Side-chain swaps in an antibody Fv modelled against a Flavobacteriaceae DUF393 protein

The target was a DUF393 domain-containing protein from Flavobacteriaceae.

Target sequence: MQMPTHSSYVPKLPLLIWDGKCGFCKYWVTRWQKITSDKVQYIPYQDIQEQIDEIPEQAFKQAVRMIETNGKIYSGAHAAYRTLYYSSRWSFLISWYEKSALFKAISDASYKFIAHYRPVLFKLTKTFFGKNP

Starting Fv, numbered sequentially along the heavy (H:) and light (L:) chains: VH: QVQLQESGPGLVKPSQTLSLTCTVSAYSITSGYFWNWIRQHPGKGLEWIGYINFKGRAYYNPSLKSRVTISRDTSKNQFSLKLSSVTAADTAVYYCARIVPESDEDSWGQGTTLTVSS VL: DIQMTQSPSSLSASVGDRVTITCRASQNIQSLLAWYQQKPGKVPKPLIYSASKLHSGVPSRFSGSGSGTDFTLTISSLQPEDVATYFCHQMSLTTDTFGAGTKLELK

A model of the two together, with the target as the first chain:
Amino acid sequence: MQMPTHSSYVPKLPLLIWDGKCGFCKYWVTRWQKITSDKVQYIPYQDIQEQIDEIPEQAFKQAVRMIETNGKIYSGAHAAYRTLYYSSRWSFLISWYEKSALFKAISDASYKFIAHYRPVLFKLTKTFFGKNP
Amino acid sequence: QVQLQESGPGLVKPSQTLSLTCTVSAYSITSGYFWNWIRQHPGKGLEWIGYINFKGRAYYNPSLKSRVTISRDTSKNQFSLKLSSVTAADTAVYYCARIVPESDEDSWGQGTTLTVSS
Amino acid sequence: DIQMTQSPSSLSASVGDRVTITCRASQNIQSLLAWYQQKPGKVPKPLIYSASKLHSGVPSRFSGSGSGTDFTLTISSLQPEDVATYFCHQMSLTTDTFGAGTKLELK
Repeated sequence: MQMPTHSSYVPKLPLLIWDGKCGFCKYWVTRWQKITSDKVQYIPYQDIQEQIDEIPEQAFKQAVRMIETNGKIYSGAHAAYRTLYYSSRWSFLISWYEKSALFKAISDASYKFIAHYRPVLFKLTKTFFGKNP
Repeated sequence: QVQLQESGPGLVKPSQTLSLTCTVSAYSITSGYFWNWIRQHPGKGLEWIGYINFKGRAYYNPSLKSRVTISRDTSKNQFSLKLSSVTAADTAVYYCARIVPESDEDSWGQGTTLTVSS
Repeated sequence: DIQMTQSPSSLSASVGDRVTITCRASQNIQSLLAWYQQKPGKVPKPLIYSASKLHSGVPSRFSGSGSGTDFTLTISSLQPEDVATYFCHQMSLTTDTFGAGTKLELK
């Protein structure tokens, strides 16, 4: 299904929406929240989906979504790089994603790989890096 | 710097519609931020009514949503509150405010007293 | 919507005392909370934004802390001019909520 480009829900700050029941996602969203400080809001889709009619529940399960203050929706790797734009350290990655077809292709493929193997990667993350909220 | 000024009738009869206007100076309401209405009942705390954002999208306090409309007139750089079917319980000081979630840019109007009385 | 529980509803303290006021949100609001001071007959004055950052012109004896659901406003050494009512304000998402307020008086 083709995702809409804009949401009728317009947040006050850039809003990253993720699957709150996904342990792998929670592990990494917690870290992103620290490096973006108060510049990006983070909310599980379970807590907001009734206010966002344009994005079905299944779409939230498949990929992270980001809605910026102009209402524009970003998905997957694109959403991740838009989110990291608001960090001081990783803000250059969105420029590479948007300007380089190669970087975009690699990023999108990497995101799909990580999403498909989330259960295995979550176990490996806990084993090698420890449990860390 | 940015200044906000409330204007309205001061006295409204029960069951009528309250209408207040906020005039904004030194900043265009279409350029950014969130343009809020807030009220305070006599001797009580602050109650958020709603805001209209710089793109004209409005959001409301769920307890008031059925009676409230916030709109704007961009040519006059004004935004307005309409509250229908008022009762004595709507007697309050009404404030308009520019509120910005993560910056030092909040600005409040002086407030205007609105009394609902027969 | 997000409910804010502010405590205490009132308190009395002496000049020089350390004063602590708390707000608890019904869900995680990150650090999207502000504190306001309102003196009798005046408009609310912003004190703190983003839970812990001082507004311009606010004395350094005021500080804010917390994130997630539990937030605190602290006055390190109370001054007579700090007699006021204090409100927290959550600004997460699109529906805002004020705490009920804390009336601060001198002993």

All structures and outcomes described here came from computation, and none was measured in an experiment.

The first mutant combined H:E102P in CDR-H3 with L:L93I in CDR-L3, and was predicted to be neutral. H:Glu102 had rested against target Leu13, whereas proline only grazed target Lys12. L:Leu93 had touched target Ile43 and made a backbone hydrogen bond to target Gln41. Isoleucine also reached target Leu15 and Ile48, and its backbone bonded to target Tyr9 instead. Gains and losses may have cancelled, and the starting design remained the running best.

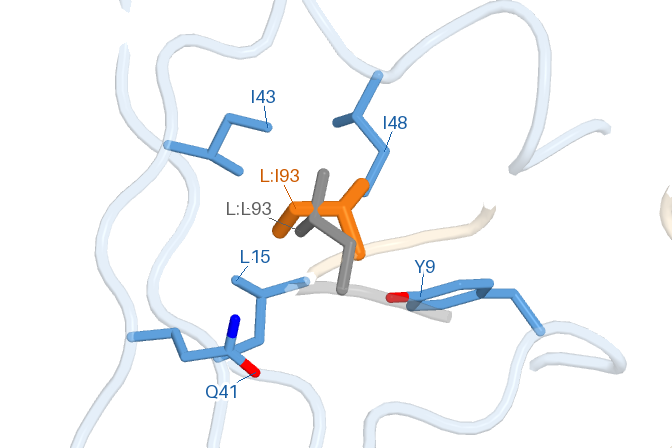
L:L93I with target Tyr9, Leu15, Gln41, Ile43 and Ile48, showing the old side chain in gray, the new one in orange and the target's residues in blue. Throughout, dashed lines are the polar contacts of just the one model drawn; the description keeps to bonds found in a majority of the models.

With H:Y51F in CDR-H2, the modelled interaction stayed about the same. Both rings lay against target Lys12, which suggested that the ring mattered more than the hydroxyl.

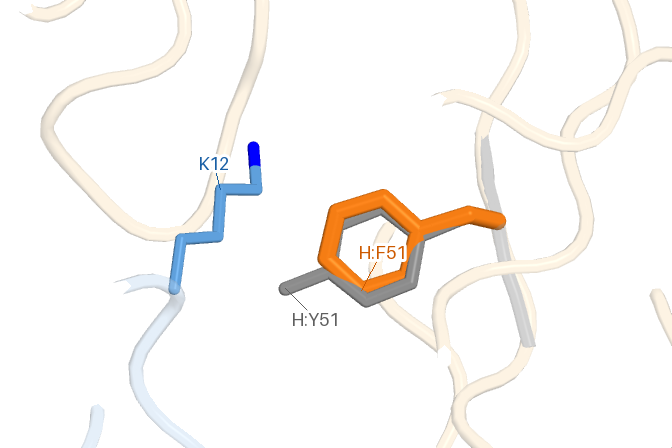
H:Y51F beside target Lys12, with the old binder overlaid on the new pose.

L:T94N in CDR-L3 was also predicted to be neutral. Asparagine kept the threonine's contact with target Tyr9 and added hydrogen bonds to the backbone of target Val10 and Lys12, while H:Glu102 lost target Leu13. New hydrogen bonds often merely replace bonds to water, which may be why they brought no net gain.

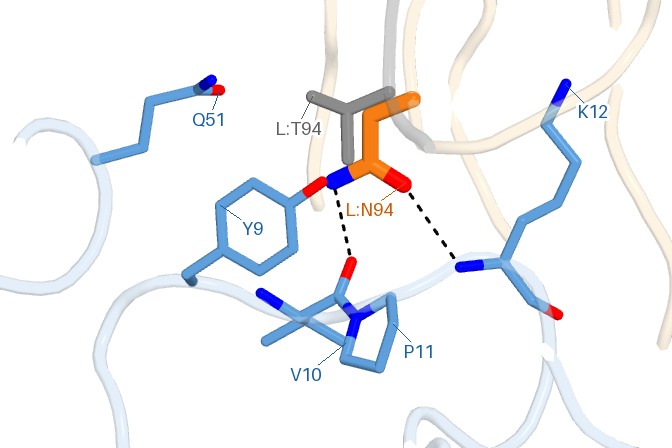
L:T94N near target Tyr9, Val10 and Lys12.

L:L32Y in CDR-L1 left the modelled interaction essentially unchanged. Like leucine, tyrosine touched target Leu13 and Gln41, and it added contact with target Asp38 and hydrogen bonds to the backbone of Asp38 and Val40. L:Ser50 and L:Lys53 engaged that aspartate too. The contacts did not explain why this richer network failed to help.

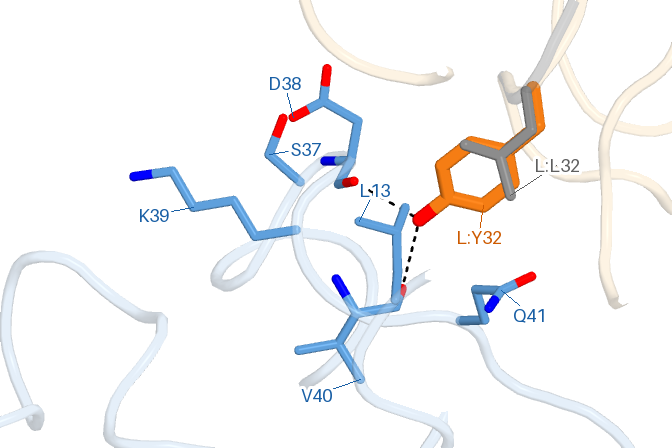
L:L32Y with target Leu13, Asp38, Val40 and Gln41.

H:Y59R in CDR-H2 was predicted to be strongly deleterious. The tyrosine had hydrogen-bonded to the backbone of target Val10, and with arginine the complex could not be placed reliably. Arginine can donate hydrogen bonds, but a flexible, charged chain was probably a poor substitute for a rigid ring.

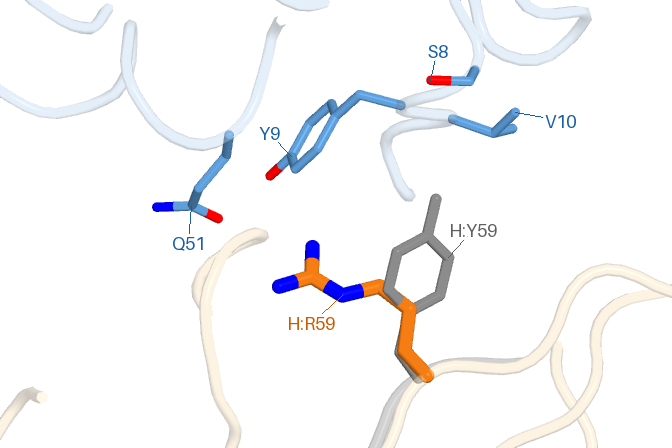
H:Y59R near target Ser8, Tyr9 and Val10, with the mutant overlaid on the earlier pose.

Pairing L:S31L with L:L32V in CDR-L1 made the modelled interaction weaker. L:Ser31 had hydrogen-bonded to target Asp38, which leucine could only lean against. Valine, shorter than L:Leu32, scarcely reached target Leu13 and Gln41, and the backbone bond from L:Met91 to target Lys12 disappeared. Either swap could have been responsible.

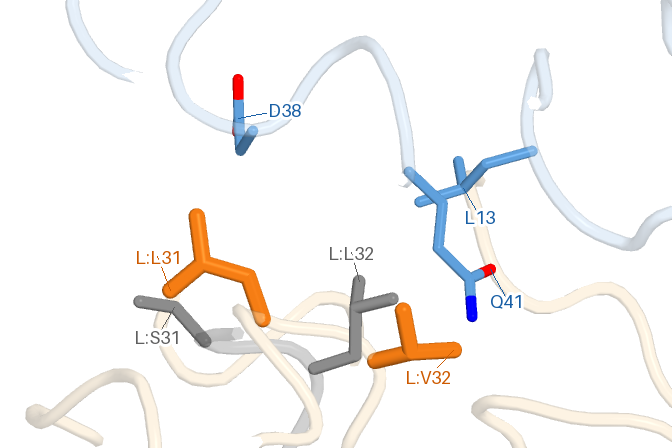
L:S31L and L:L32V with target Leu13, Asp38 and Gln41.

H:Y59N was computed to be highly unfavorable. Asparagine lost the bond to the target Val10 backbone and merely brushed target Gln51, while H:Arg57 no longer lay against target Ser8. With both a long and a short polar replacement faring badly, the position seemed to need tyrosine's shape and reach.

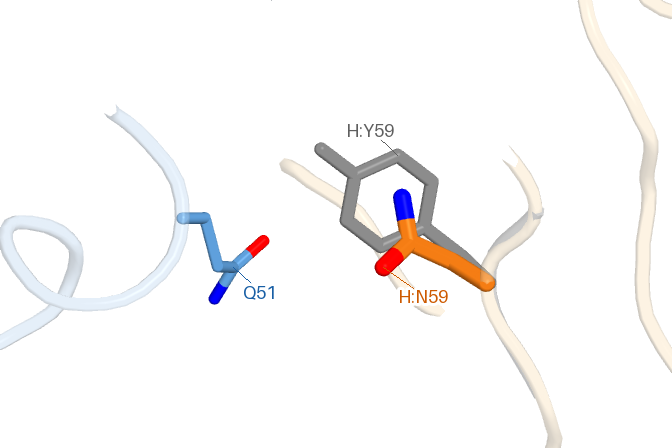
H:Y59N near target Gln51, with the old binder overlaid on the new pose.

The modelled interaction got much weaker with L:D96S in CDR-L3. The aspartate had formed a salt bridge with target Lys12, and the serine mutant had no dependable docking position. That charge pair probably anchored the lysine among the surrounding heavy-chain rings.

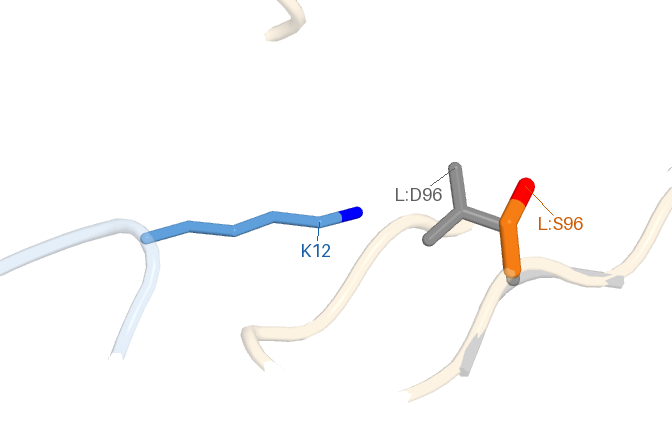
L:D96S and target Lys12, with the mutant overlaid on the earlier pose.

H:R57K in CDR-H2 together with L:D96N was predicted to be deleterious. Lysine still touched target Ser8 but exchanged arginine's hydrogen bond to its backbone for a salt bridge with target Asp53. Asparagine, similar to aspartate in shape but uncharged, hardly met target Lys12, and L:Gln30 lost its bonds to the backbone of target Val40 and Tyr42. This fitted a need for negative charge at L:96, though the swaps were not separated.

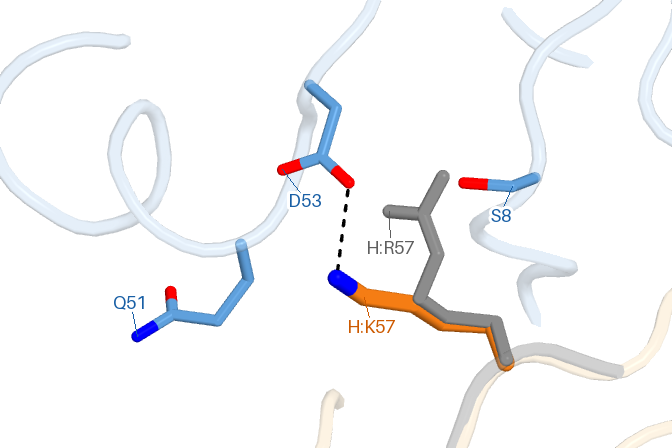
H:R57K with target Ser8, Gln51 and Asp53, with the old binder overlaid on the new pose.

The combination of H:E102L and L:L32W was computed to be very unfavorable. Both original residues had touched target Leu13, with L:Leu32 also meeting Gln41, and the mutant gave no trustworthy complex. Tryptophan may have crowded a site that accepted tyrosine, but the new leucine could not be ruled out.

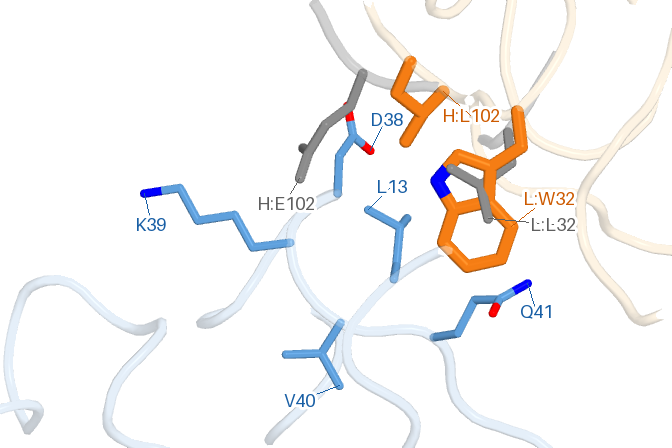
L:L32W and H:E102L near target Leu13, Asp38 and Gln41.

H:K55D in CDR-H2 made the modelled interaction stronger. Lysine had only skimmed target Asn70, and aspartate was just as marginal beside target Thr69. Elsewhere, H:Arg57 shifted its packing from target Ser8 to Val10, and L:Leu93 gained target Leu15. The residue's own contacts did not explain the gain, which might have reflected a subtle repositioning or less positive charge facing a lysine-rich target. This mutant became the running best.

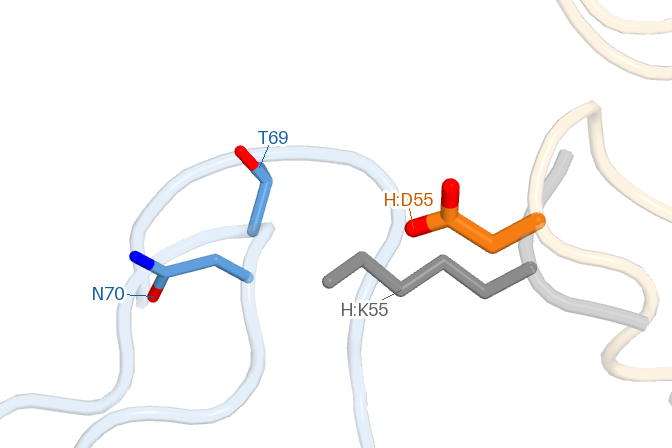
H:K55D near target Thr69 and Asn70.

On that background, H:F34H in CDR-H1 plus H:E102P was predicted to be strongly deleterious. Histidine lay against target Lys12 as phenylalanine had. Proline met target Asp38, whereas glutamate had been just within reach of target Leu13. L:Ser50 and L:Lys53 gained bonds to Asp38, but L:Thr94 lost a hydrogen bond to target Tyr9. Proline's earlier appearance in a neutral pair cast some suspicion on the histidine.

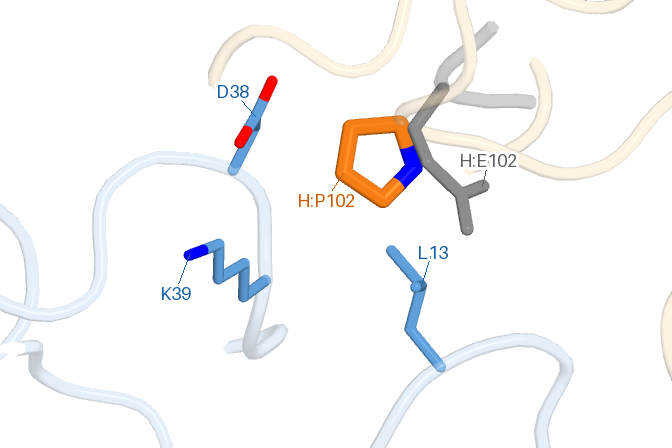
H:E102P with target Leu13, Asp38 and Lys39.

L:L93E made the modelled interaction far weaker. In the running best, the leucine nestled against target Leu15, Ile43 and Ile48 while its backbone bonded to target Lys12 and Gln41. With glutamate, the binding geometry became uncertain. Burying a carboxylate in that hydrophobic patch was probably costly, consistent with the earlier tolerance of isoleucine.

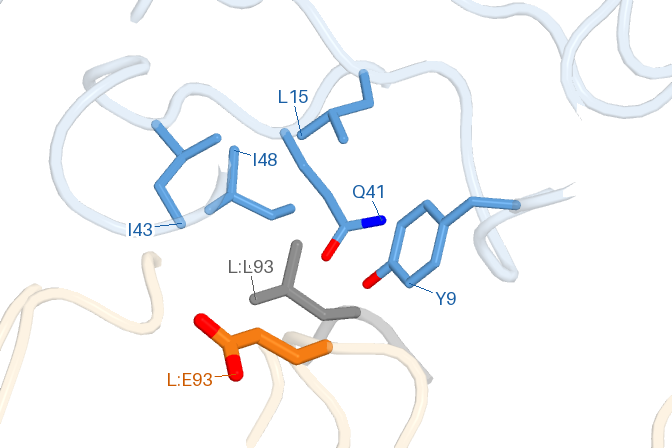
L:L93E near target Leu15, Gln41, Ile43 and Ile48, with the mutant overlaid on the earlier pose.

H:F34H alone was computed to be highly unfavorable. The ring still touched target Lys12, but H:Pro101 lost that lysine and L:Thr94 again lost its bond to target Tyr9, despite new light-chain bonds to target Asp38. Histidine was therefore enough to cause a large predicted loss, perhaps because a smaller, more polar ring enclosed the lysine less well.

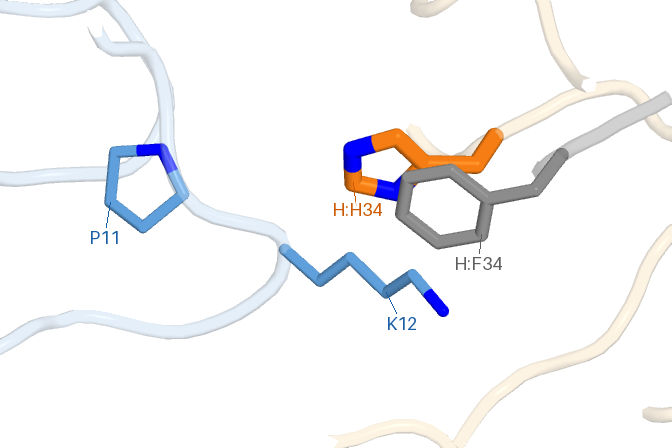
H:F34H with target Pro11 and Lys12.

H:E102T combined with L:S92Y in CDR-L3 was predicted to be beneficial. Threonine settled against target Leu13 and Asp38, replacing glutamate's faint contact and removing a negative charge near that aspartate. Tyrosine exchanged serine's hydrogen bond to target Gln41 for one to the backbone of target Tyr42. H:Tyr59 also gained contact with target Tyr9, and L:Ser50 bonded to Asp38. Neither swap was tested alone, so the credit belonged to the pair, which joined H:K55D in the running best.

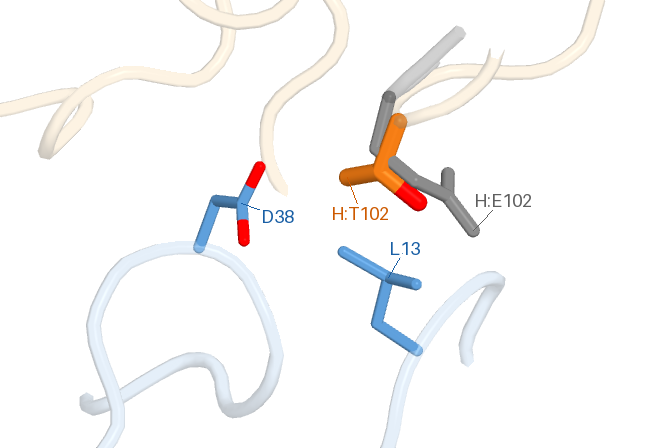
H:E102T with target Leu13 and Asp38.

With L:T94E, the modelled interaction got much weaker. Glutamate kept both the packing and the hydrogen bond that threonine had made with target Tyr9, but H:Tyr59 lost that tyrosine and L:Leu93 lost target Ile48. Since asparagine had been tolerated, the extra length or the charge may have disturbed these neighbors.

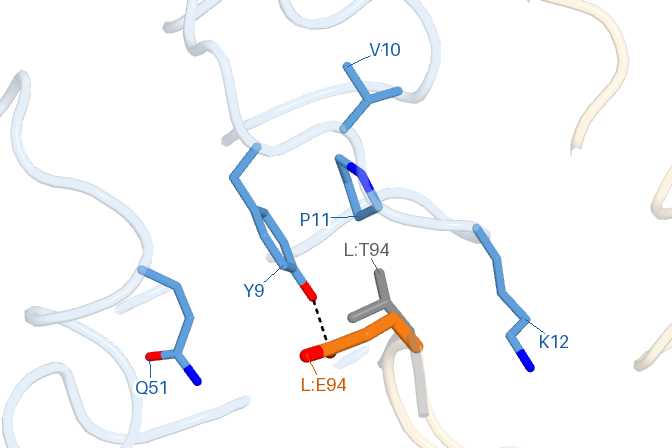
L:T94E near target Tyr9, Val10, Pro11 and Lys12.

L:S31R was predicted to be neutral. By this stage the serine only grazed target Asp38, and arginine found no lasting partner on the target. A nearby opposite charge did not guarantee a salt bridge, and the swap was not kept.

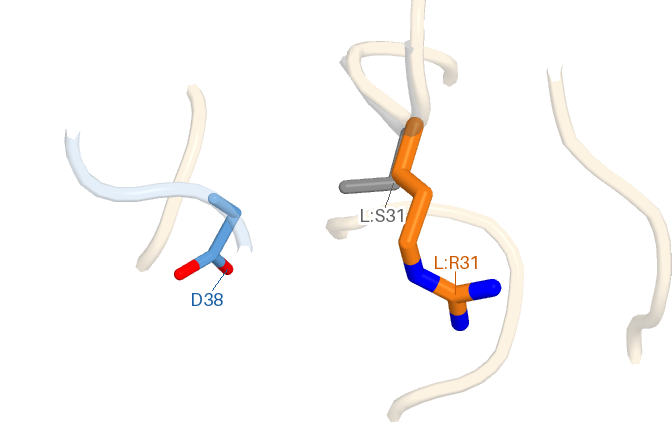
L:S31R near target Asp38.

The best design overall carried H:K55D, H:E102T and L:S92Y. Its modelled interaction was much stronger than that of the starting Fv, and its interface was predicted with confidence.

Final sequence: VH: QVQLQESGPGLVKPSQTLSLTCTVSAYSITSGYFWNWIRQHPGKGLEWIGYINFDGRAYYNPSLKSRVTISRDTSKNQFSLKLSSVTAADTAVYYCARIVPTSDEDSWGQGTTLTVSS VL: DIQMTQSPSSLSASVGDRVTITCRASQNIQSLLAWYQQKPGKVPKPLIYSASKLHSGVPSRFSGSGSGTDFTLTISSLQPEDVATYFCHQMYLTTDTFGAGTKLELK

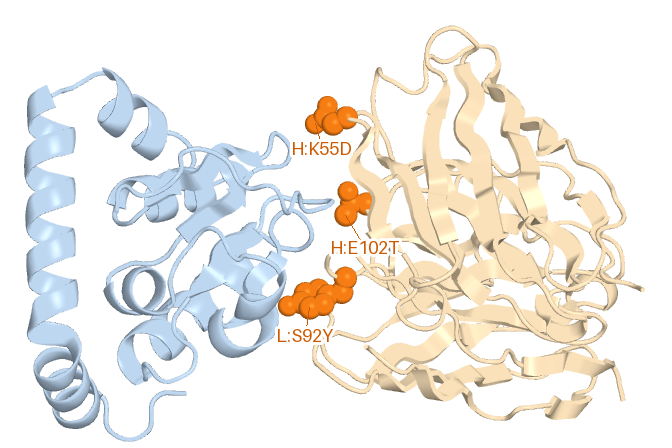
The whole final complex, with the target in pale blue, the binder in pale orange and the side chains that differ from the start as orange spheres.

The predictions favored a binder built around target Lys12, with a carboxylate at L:96, phenylalanine at H:34, an aromatic ring at H:51, and support from H:Pro101 and the L:Met91 backbone. Along target Ser8 to Val10, they favored tyrosine at H:59, backed by H:Arg57, and a small, uncharged polar residue at L:94. The target's Leu15, Ile43 and Ile48 patch suited a branched hydrophobic side chain at L:93, while target Leu13 and Gln41 accepted leucine or tyrosine at L:32. Toward the edges, the preferred residues were aspartate at H:55 and, as a pair, threonine at H:102 and tyrosine at L:92.

The predictions argued against removing the charge at L:96, placing histidine at H:34, trading H:Tyr59 for arginine or asparagine, or putting glutamate at L:93 or L:94. Extra bonds to target Asp38 appeared in stronger, neutral and weaker modelled interactions alike, so they were a poor guide on their own.